Client: The target is the uncharacterized protein MJ0572 from Methanocaldococcus jannaschii.

Target sequence: MDENIKKAEYYYKKGVEVGNKGDVEKALEYFNKAIELNPFYRDAWFNKALALRILGRYEEARECFFRGLAVEKHLTHKKYNSDDEK

Starting minibinder: MTWFEYWIEWKKELVEALRNPEGYSPEEREEIRIELRVSIRNFRRLVELNGGVSPELAREFREILRAAA

This is the structural model for those sequences.
């Protein structure tokens, strides 16, 4: 469990690193690997959406935003106890 | 262009869409507001994880926050 979370962080950081060098397609691959290892990696979902947007794949990017939003709501589920009317 | 600069450009596009609503339905505008709000949280977190940003990017980010309020 902790090993997969650490691996996901490694791939996420690699994605940002190669994205900074202009290799957005490889960044997308790294963000995908991070998500595979940790489907609740909110930052990886949102940065995958950015990669897709840069590549002109706008509908896929929007879908990734919805997935990241769903993950964000899951990660804050303790707030749902006080947000029943939301 | 760096990854952070791409994030800034994206948020600027969202802000401009809200300021110039031509061609956007009320539903589309609400979706853009949600995207902007979520994107701002993600960007703030990315900055924190990387130990900050240049003063120039920080200033641009603050302008985006002000426009999104």
């Amino acid at each position: 469990m902790d090993e997969n979370i650490k691996k996901a962080e490694y791939y996420y950081k690699k994605g940002v690193e190669v994205g900074n060098k202009g290799d957005v397609e490889k960044a997308l691959e790294y963000f995908n690997k991070a998500i595979e290892l940790n489907p609740f990696y909110r930052d990886a979902w949102f940065n995958k959406a950015l990669a897709l947007r840069i590549l002109g794949r706008y509908e896929e990017a929007r879908e990734c935003f919805f997935r990241g939003l769903a993950v964000e709501k899951h990660l804050t589920h303790k707030k749902y106890n006080s947000d029943d009317e939301k | 262009m760096t990854w952070f600069e791409y994030w800034i450009e994206w948020k600027k596009e969202l802000v401009e869409a809200l300021r110039n609503p031509e061609g956007y339905s009320p539903e589309e505008r609400e979706e853009i507001r949600i995207e902007l709000r979520v994107s701002i949280r993600n960007f703030r977190r990315l900055v924190e994880l990387n130990g900050g940003v240049s003063p120039e990017l920080a200033r641009e980010f603050r302008e985006i926050l002000r426009a999104a309020a």

Consultant: All structures and outcomes here are computed predictions about the interface, with no experimental measurement behind them.

Client: What does Y6I do to the binder?

Consultant: This mutant is predicted to bind worse. Y6, on the binder's first helix, rests against the target's L50 and I54, and with isoleucine there the binder cannot be placed reliably. A shorter, branched side chain may not cover that patch as the ring does. The starting design remains the parent.

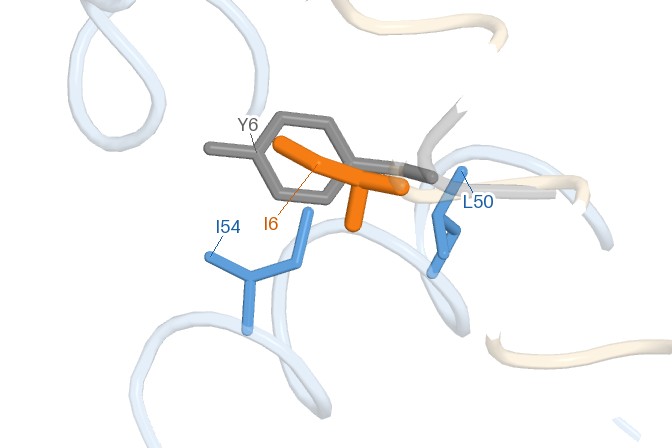
Y6I beside target L50 and I54, with the old side chain gray, the new one orange and target residues blue. In every panel, a dashed line is a polar contact in that particular model; a bond that most other predictions lack is treated as absent in the text.

Client: And W10R, on the same helix?

Consultant: It scores far above the parent and is carried forward. W10 lies against target A49, L50, R53 and F65, whereas arginine leans on R53 despite their shared positive charge. New contacts appear on the binder's second helix: I34 meets target L69, N42 hydrogen-bonds to target N47, and L49 reaches target K13. Removing the bulky ring may let that helix settle closer.

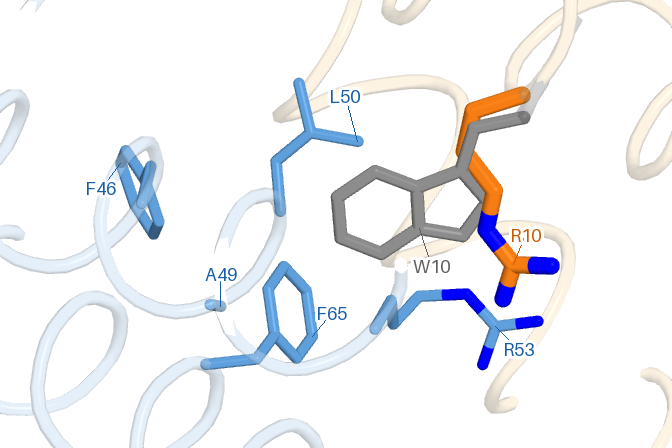
W10R with target F46, A49, L50, R53 and F65.

Client: How does N42D fare?

Consultant: It is computed to be strongly unfavorable. The binder's N42 touches target F46 and hydrogen-bonds to N47. Aspartate does neither and puts a negative charge near the target's D43, which probably repels it. Binder W7 also loses its hold on F46 and N47.

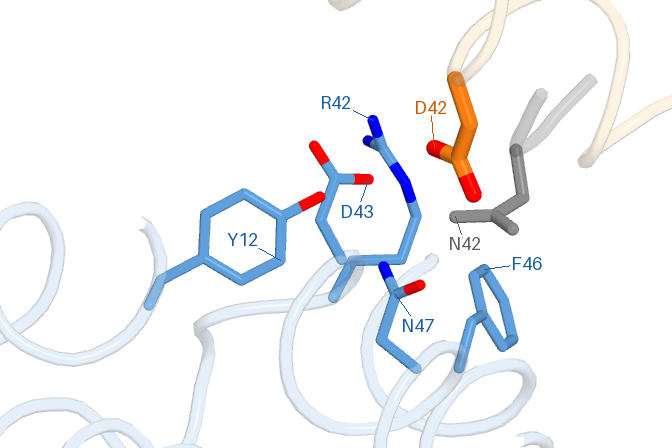
N42D among target Y12, R42, D43, F46 and N47.

Client: What about E13D?

Consultant: The mutant scores far below the parent. Binder E13 only grazes target R53, and the shorter aspartate has no lasting partner. That small local change hardly explains the result, though binder W3 also shifts, losing its contact with target V24 and its hydrogen bond to N47.

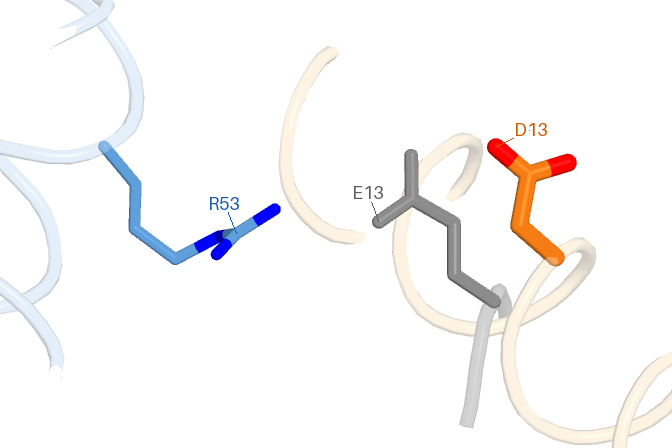
E13D near target R53.

Client: What happens with W7Y/L49W?

Consultant: The pair is predicted to bind much worse. Tyrosine keeps W7's hydrogen bond to target N47 and its contact with L50, but misses F46. At binder position 49, tryptophan trades target Y12 for V16 and E17 while staying on K13. Binder W3 loses packing against V16, A27 and N47, so the new ring may intrude on its site, but neither edit can be blamed alone.

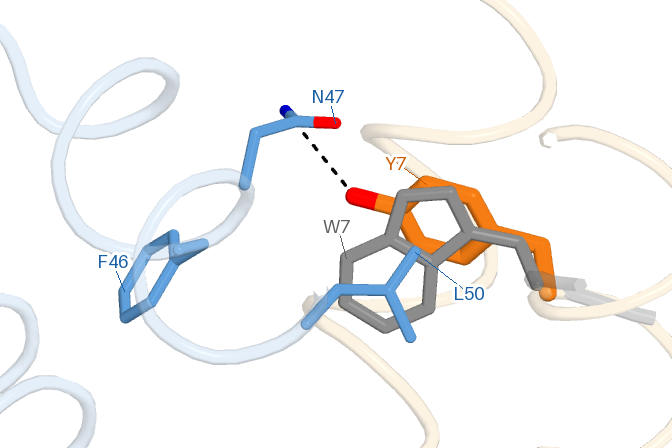
W7Y with target F46, N47 and L50.

Client: And W7Q/N42Y?

Consultant: This mutant is superior by the score, so the parent now carries W7Q/W10R/N42Y. Glutamine's amide preserves the hydrogen bond to target N47 and still touches L50, though no longer F46. Binder Y42 lies against F46 and gives up asparagine's bond to N47. Plausibly the amide serves the polar partner while the ring covers the aromatic one, but the credit belongs to the pair.

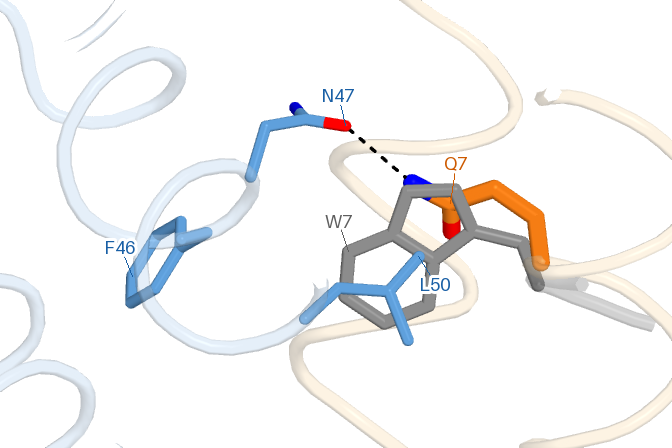
W7Q with target F46, N47 and L50.

Client: What does R41E do?

Consultant: It is predicted to be highly deleterious. Binder R41 forms a salt bridge with target E72, and after the charge reversal no dependable binding arrangement emerges. Repulsion is a tempting explanation, but so uncertain a structure cannot establish it.

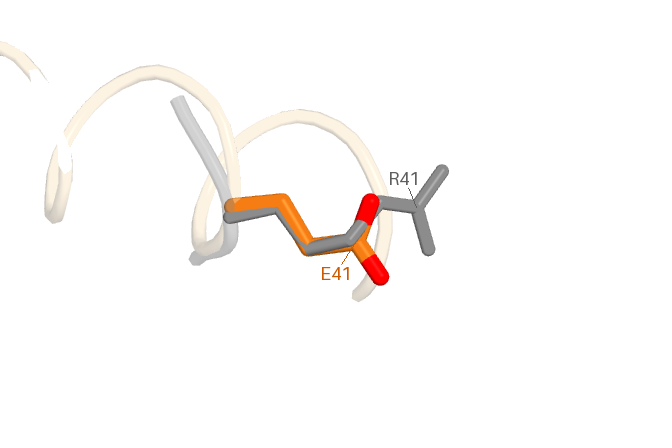
R41E with the old binder laid onto the new pose and no target residue near enough to draw.

Client: And the combination T2S/R41E?

Consultant: That is predicted to be about neutral, and the parent stays. T2, in a loop at the binder's start, rests on target N20, which serine only brushes. Binder E41 sits near target E72, like charge against like, so the salt bridge appears dispensable and repulsion alone cannot explain the single mutant. The contacts do not show why adding T2S makes such a difference.

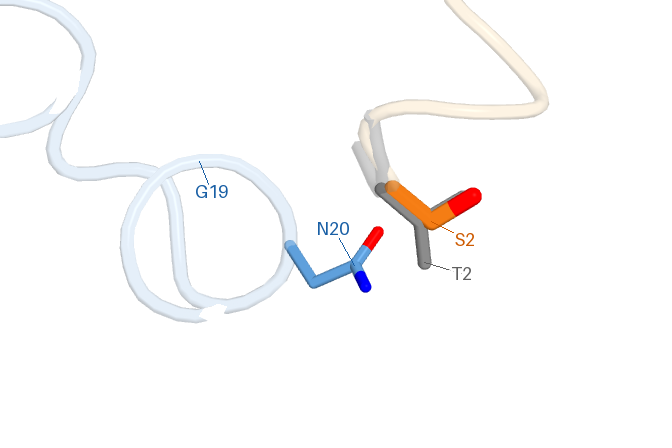
T2S beside target G19 and N20.

Client: How about W3H?

Consultant: It is far inferior by the score. Binder W3 nestles among target V16, G19, V24, F31, L50, A51 and I54, hydrogen-bonds to N47 and makes a backbone hydrogen bond with N20. With histidine, the binder's placement becomes uncertain. The smaller, more polar ring probably cannot fill this largely hydrophobic pocket.

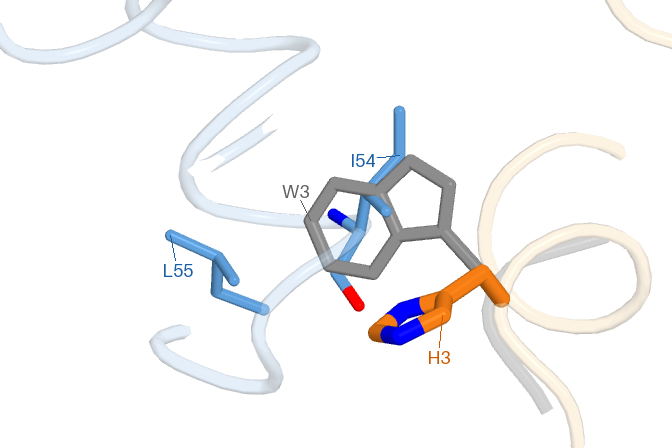
W3H with the old binder laid onto the new pose, showing target I54 and L55.

Client: What comes of L49E?

Consultant: Predicted binding is much worse. The binder's leucine lies against target Y12 and K13, while glutamate finds no stable contact, even with that lysine. Binder T2, W3 and F4 also lose their packing on target N20. The tyrosine ring and the lysine's carbon chain seem to suit a nonpolar neighbor.

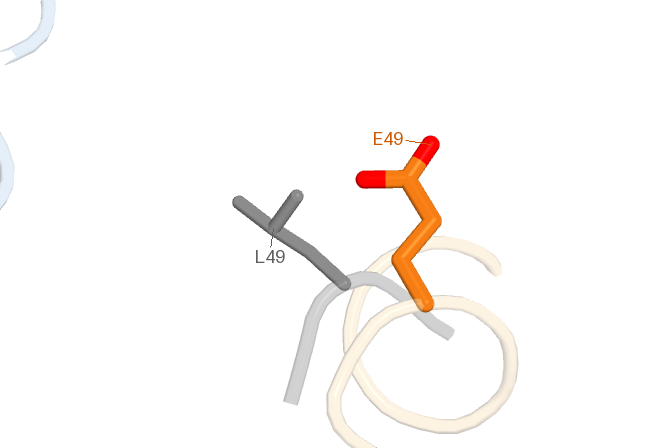
L49E with the old binder overlaid on the new pose and no target residue within drawing range.

Client: And Q7M/E31D?

Consultant: Together they score far below the parent. Methionine cannot reproduce Q7's hydrogen bond and only skims target N47 and L50. Binder D31 keeps both of E31's interactions, the salt bridge to target R62 and the contact with F66. That points toward position 7, although the edits are not tested separately.

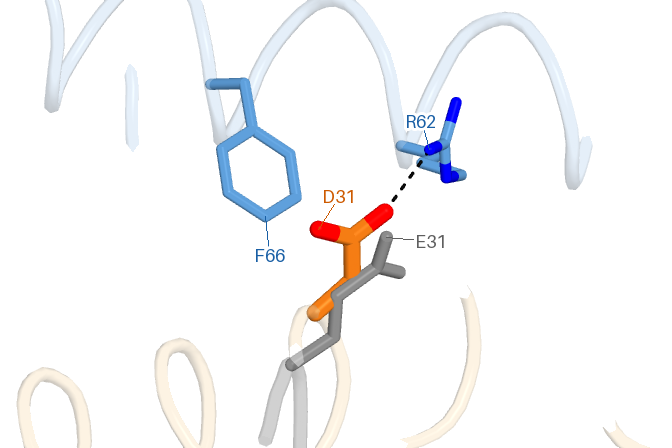
E31D with target R62 and F66.

Client: What is the effect of V38N?

Consultant: The edit is computed to be very unfavorable. Binder V38 sits against the target's F46 and F65, and the mutant has no well-defined docking. Asparagine is similar in size, but its amide would likely shed water without finding hydrogen-bond partners on those rings.

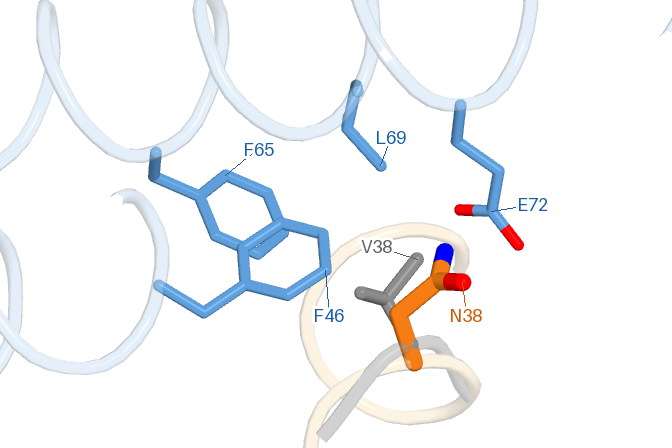
V38N with target F46, F65, L69 and E72.

Client: And Y6K?

Consultant: It is predicted to bind far worse. In this parent, Y6 covers target V24 and I54, and lysine leaves the complex poorly defined. Since isoleucine also scores lower here, the patch seems to favor a broad ring over either a charged chain or a small hydrophobe.

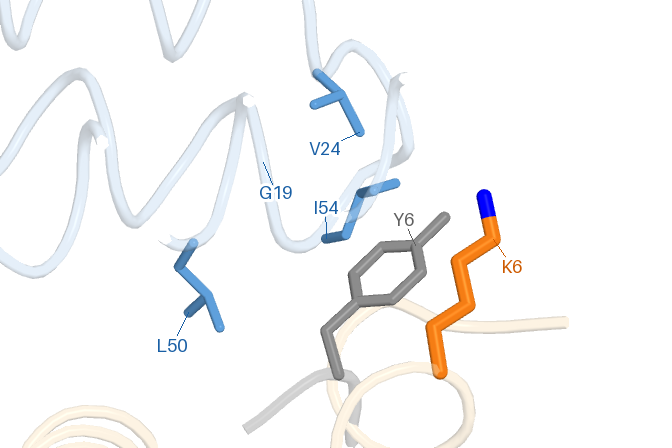
Y6K with target G19, V24, L50 and I54.

Client: How does T2S/I34A compare?

Consultant: By the score it is greatly inferior. The parent's T2 touches target N20 and its I34 touches L69, but the mutant cannot be positioned with confidence. T2S also appears in a neutral pair, so I suspect alanine is too short to reach L69, though this mutant does not isolate that.

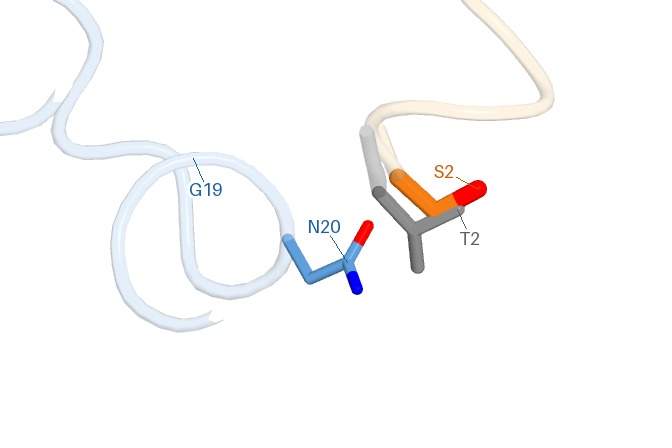
T2S near target G19 and N20.

Client: What about I34N alone?

Consultant: It is predicted to be strongly deleterious. The hydrophobic contact between binder I34 and target L69 gives way to an unreliable arrangement. Asparagine keeps much of the bulk, so nonpolar character probably matters here.

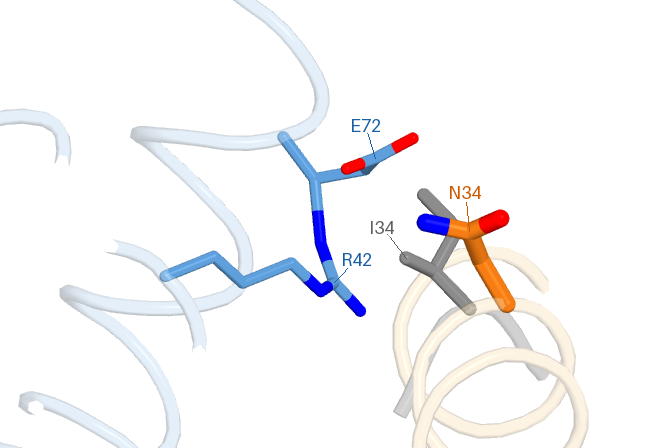
I34N with the old binder laid onto the new pose, showing target R42 and E72.

Client: And I34F/V38M?

Consultant: This mutant scores far below the parent. Binder I34 and V38 fit against target L69, F46 and F65, and the larger pair yields no trustworthy placement. Both replacements are hydrophobic, which suggests that size or shape matters in at least one of these positions.

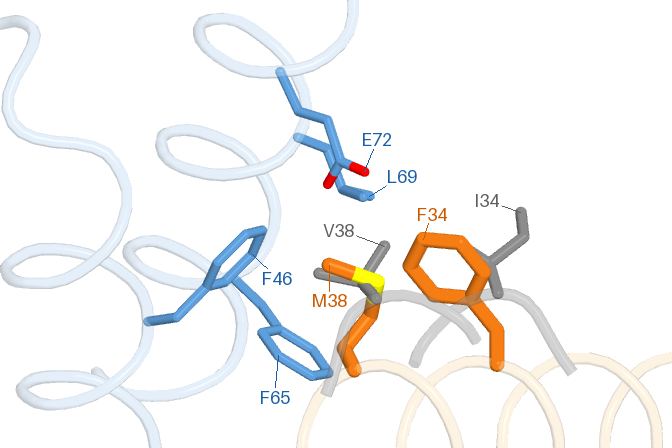
I34F/V38M with target F46, F65, L69 and E72.

Client: What does R41D give?

Consultant: It is predicted to bind slightly better and becomes the parent. Aspartate replaces R41's salt bridge with a like charge near target E72, but binder R37 now bridges to E72 instead. That handover may offset the loss, although the contacts do not settle why aspartate and glutamate fare so differently.

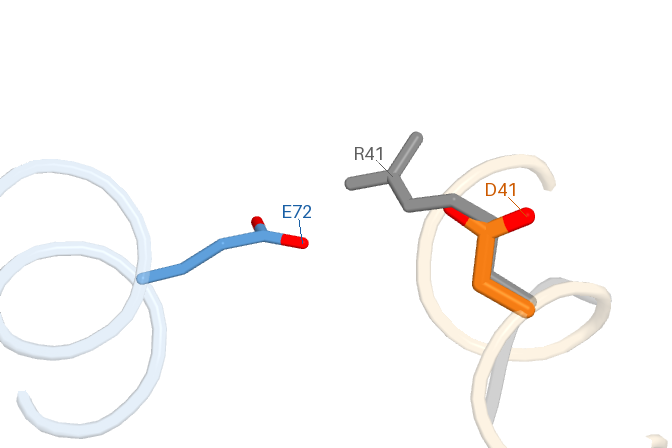
R41D beside target E72.

Client: Which design is best overall?

Consultant: The one carrying W7Q/W10R/R41D/N42Y, which scores far above the start and has a confidently predicted interface.

Final sequence: MTWFEYQIERKKELVEALRNPEGYSPEEREEIRIELRVSIDYFRRLVELNGGVSPELAREFREILRAAA

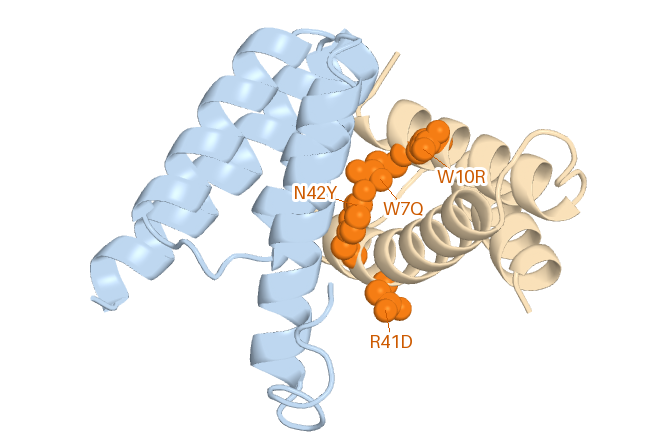
The whole final complex, with the target pale blue, the binder pale orange and side chains that differ from the start as orange spheres.

Client: So what does this target want from a binder?

Consultant: On the binder's first helix, the predictions favor tryptophan at 3 for the target pocket around V16, F31 and L50, an aromatic ring at 6 against I54, and a hydrogen-bonding side chain at 7 for N47. At 10 they prefer arginine to tryptophan, even beside target R53.

On the second helix, they favor moderately sized hydrophobes: isoleucine at 34 and valine at 38 for the target's F46, F65 and L69, and leucine at 49 for its Y12 and K13. Tyrosine at 42 suits F46 when paired with glutamine at 7. Salt bridges from binder E31, R37 and R45 to target R62, E72 and D43, respectively, surround this core, though their individual worth is untested.

The predictions argue against polar replacements at 34, 38 or 49, enlarging 34 and 38 together, giving up the large rings at 3 and 6, and aspartate at 13 or 42. Charge alone is a poor guide, as position 41 shows, so each edit is best judged by how the whole modelled interface responds.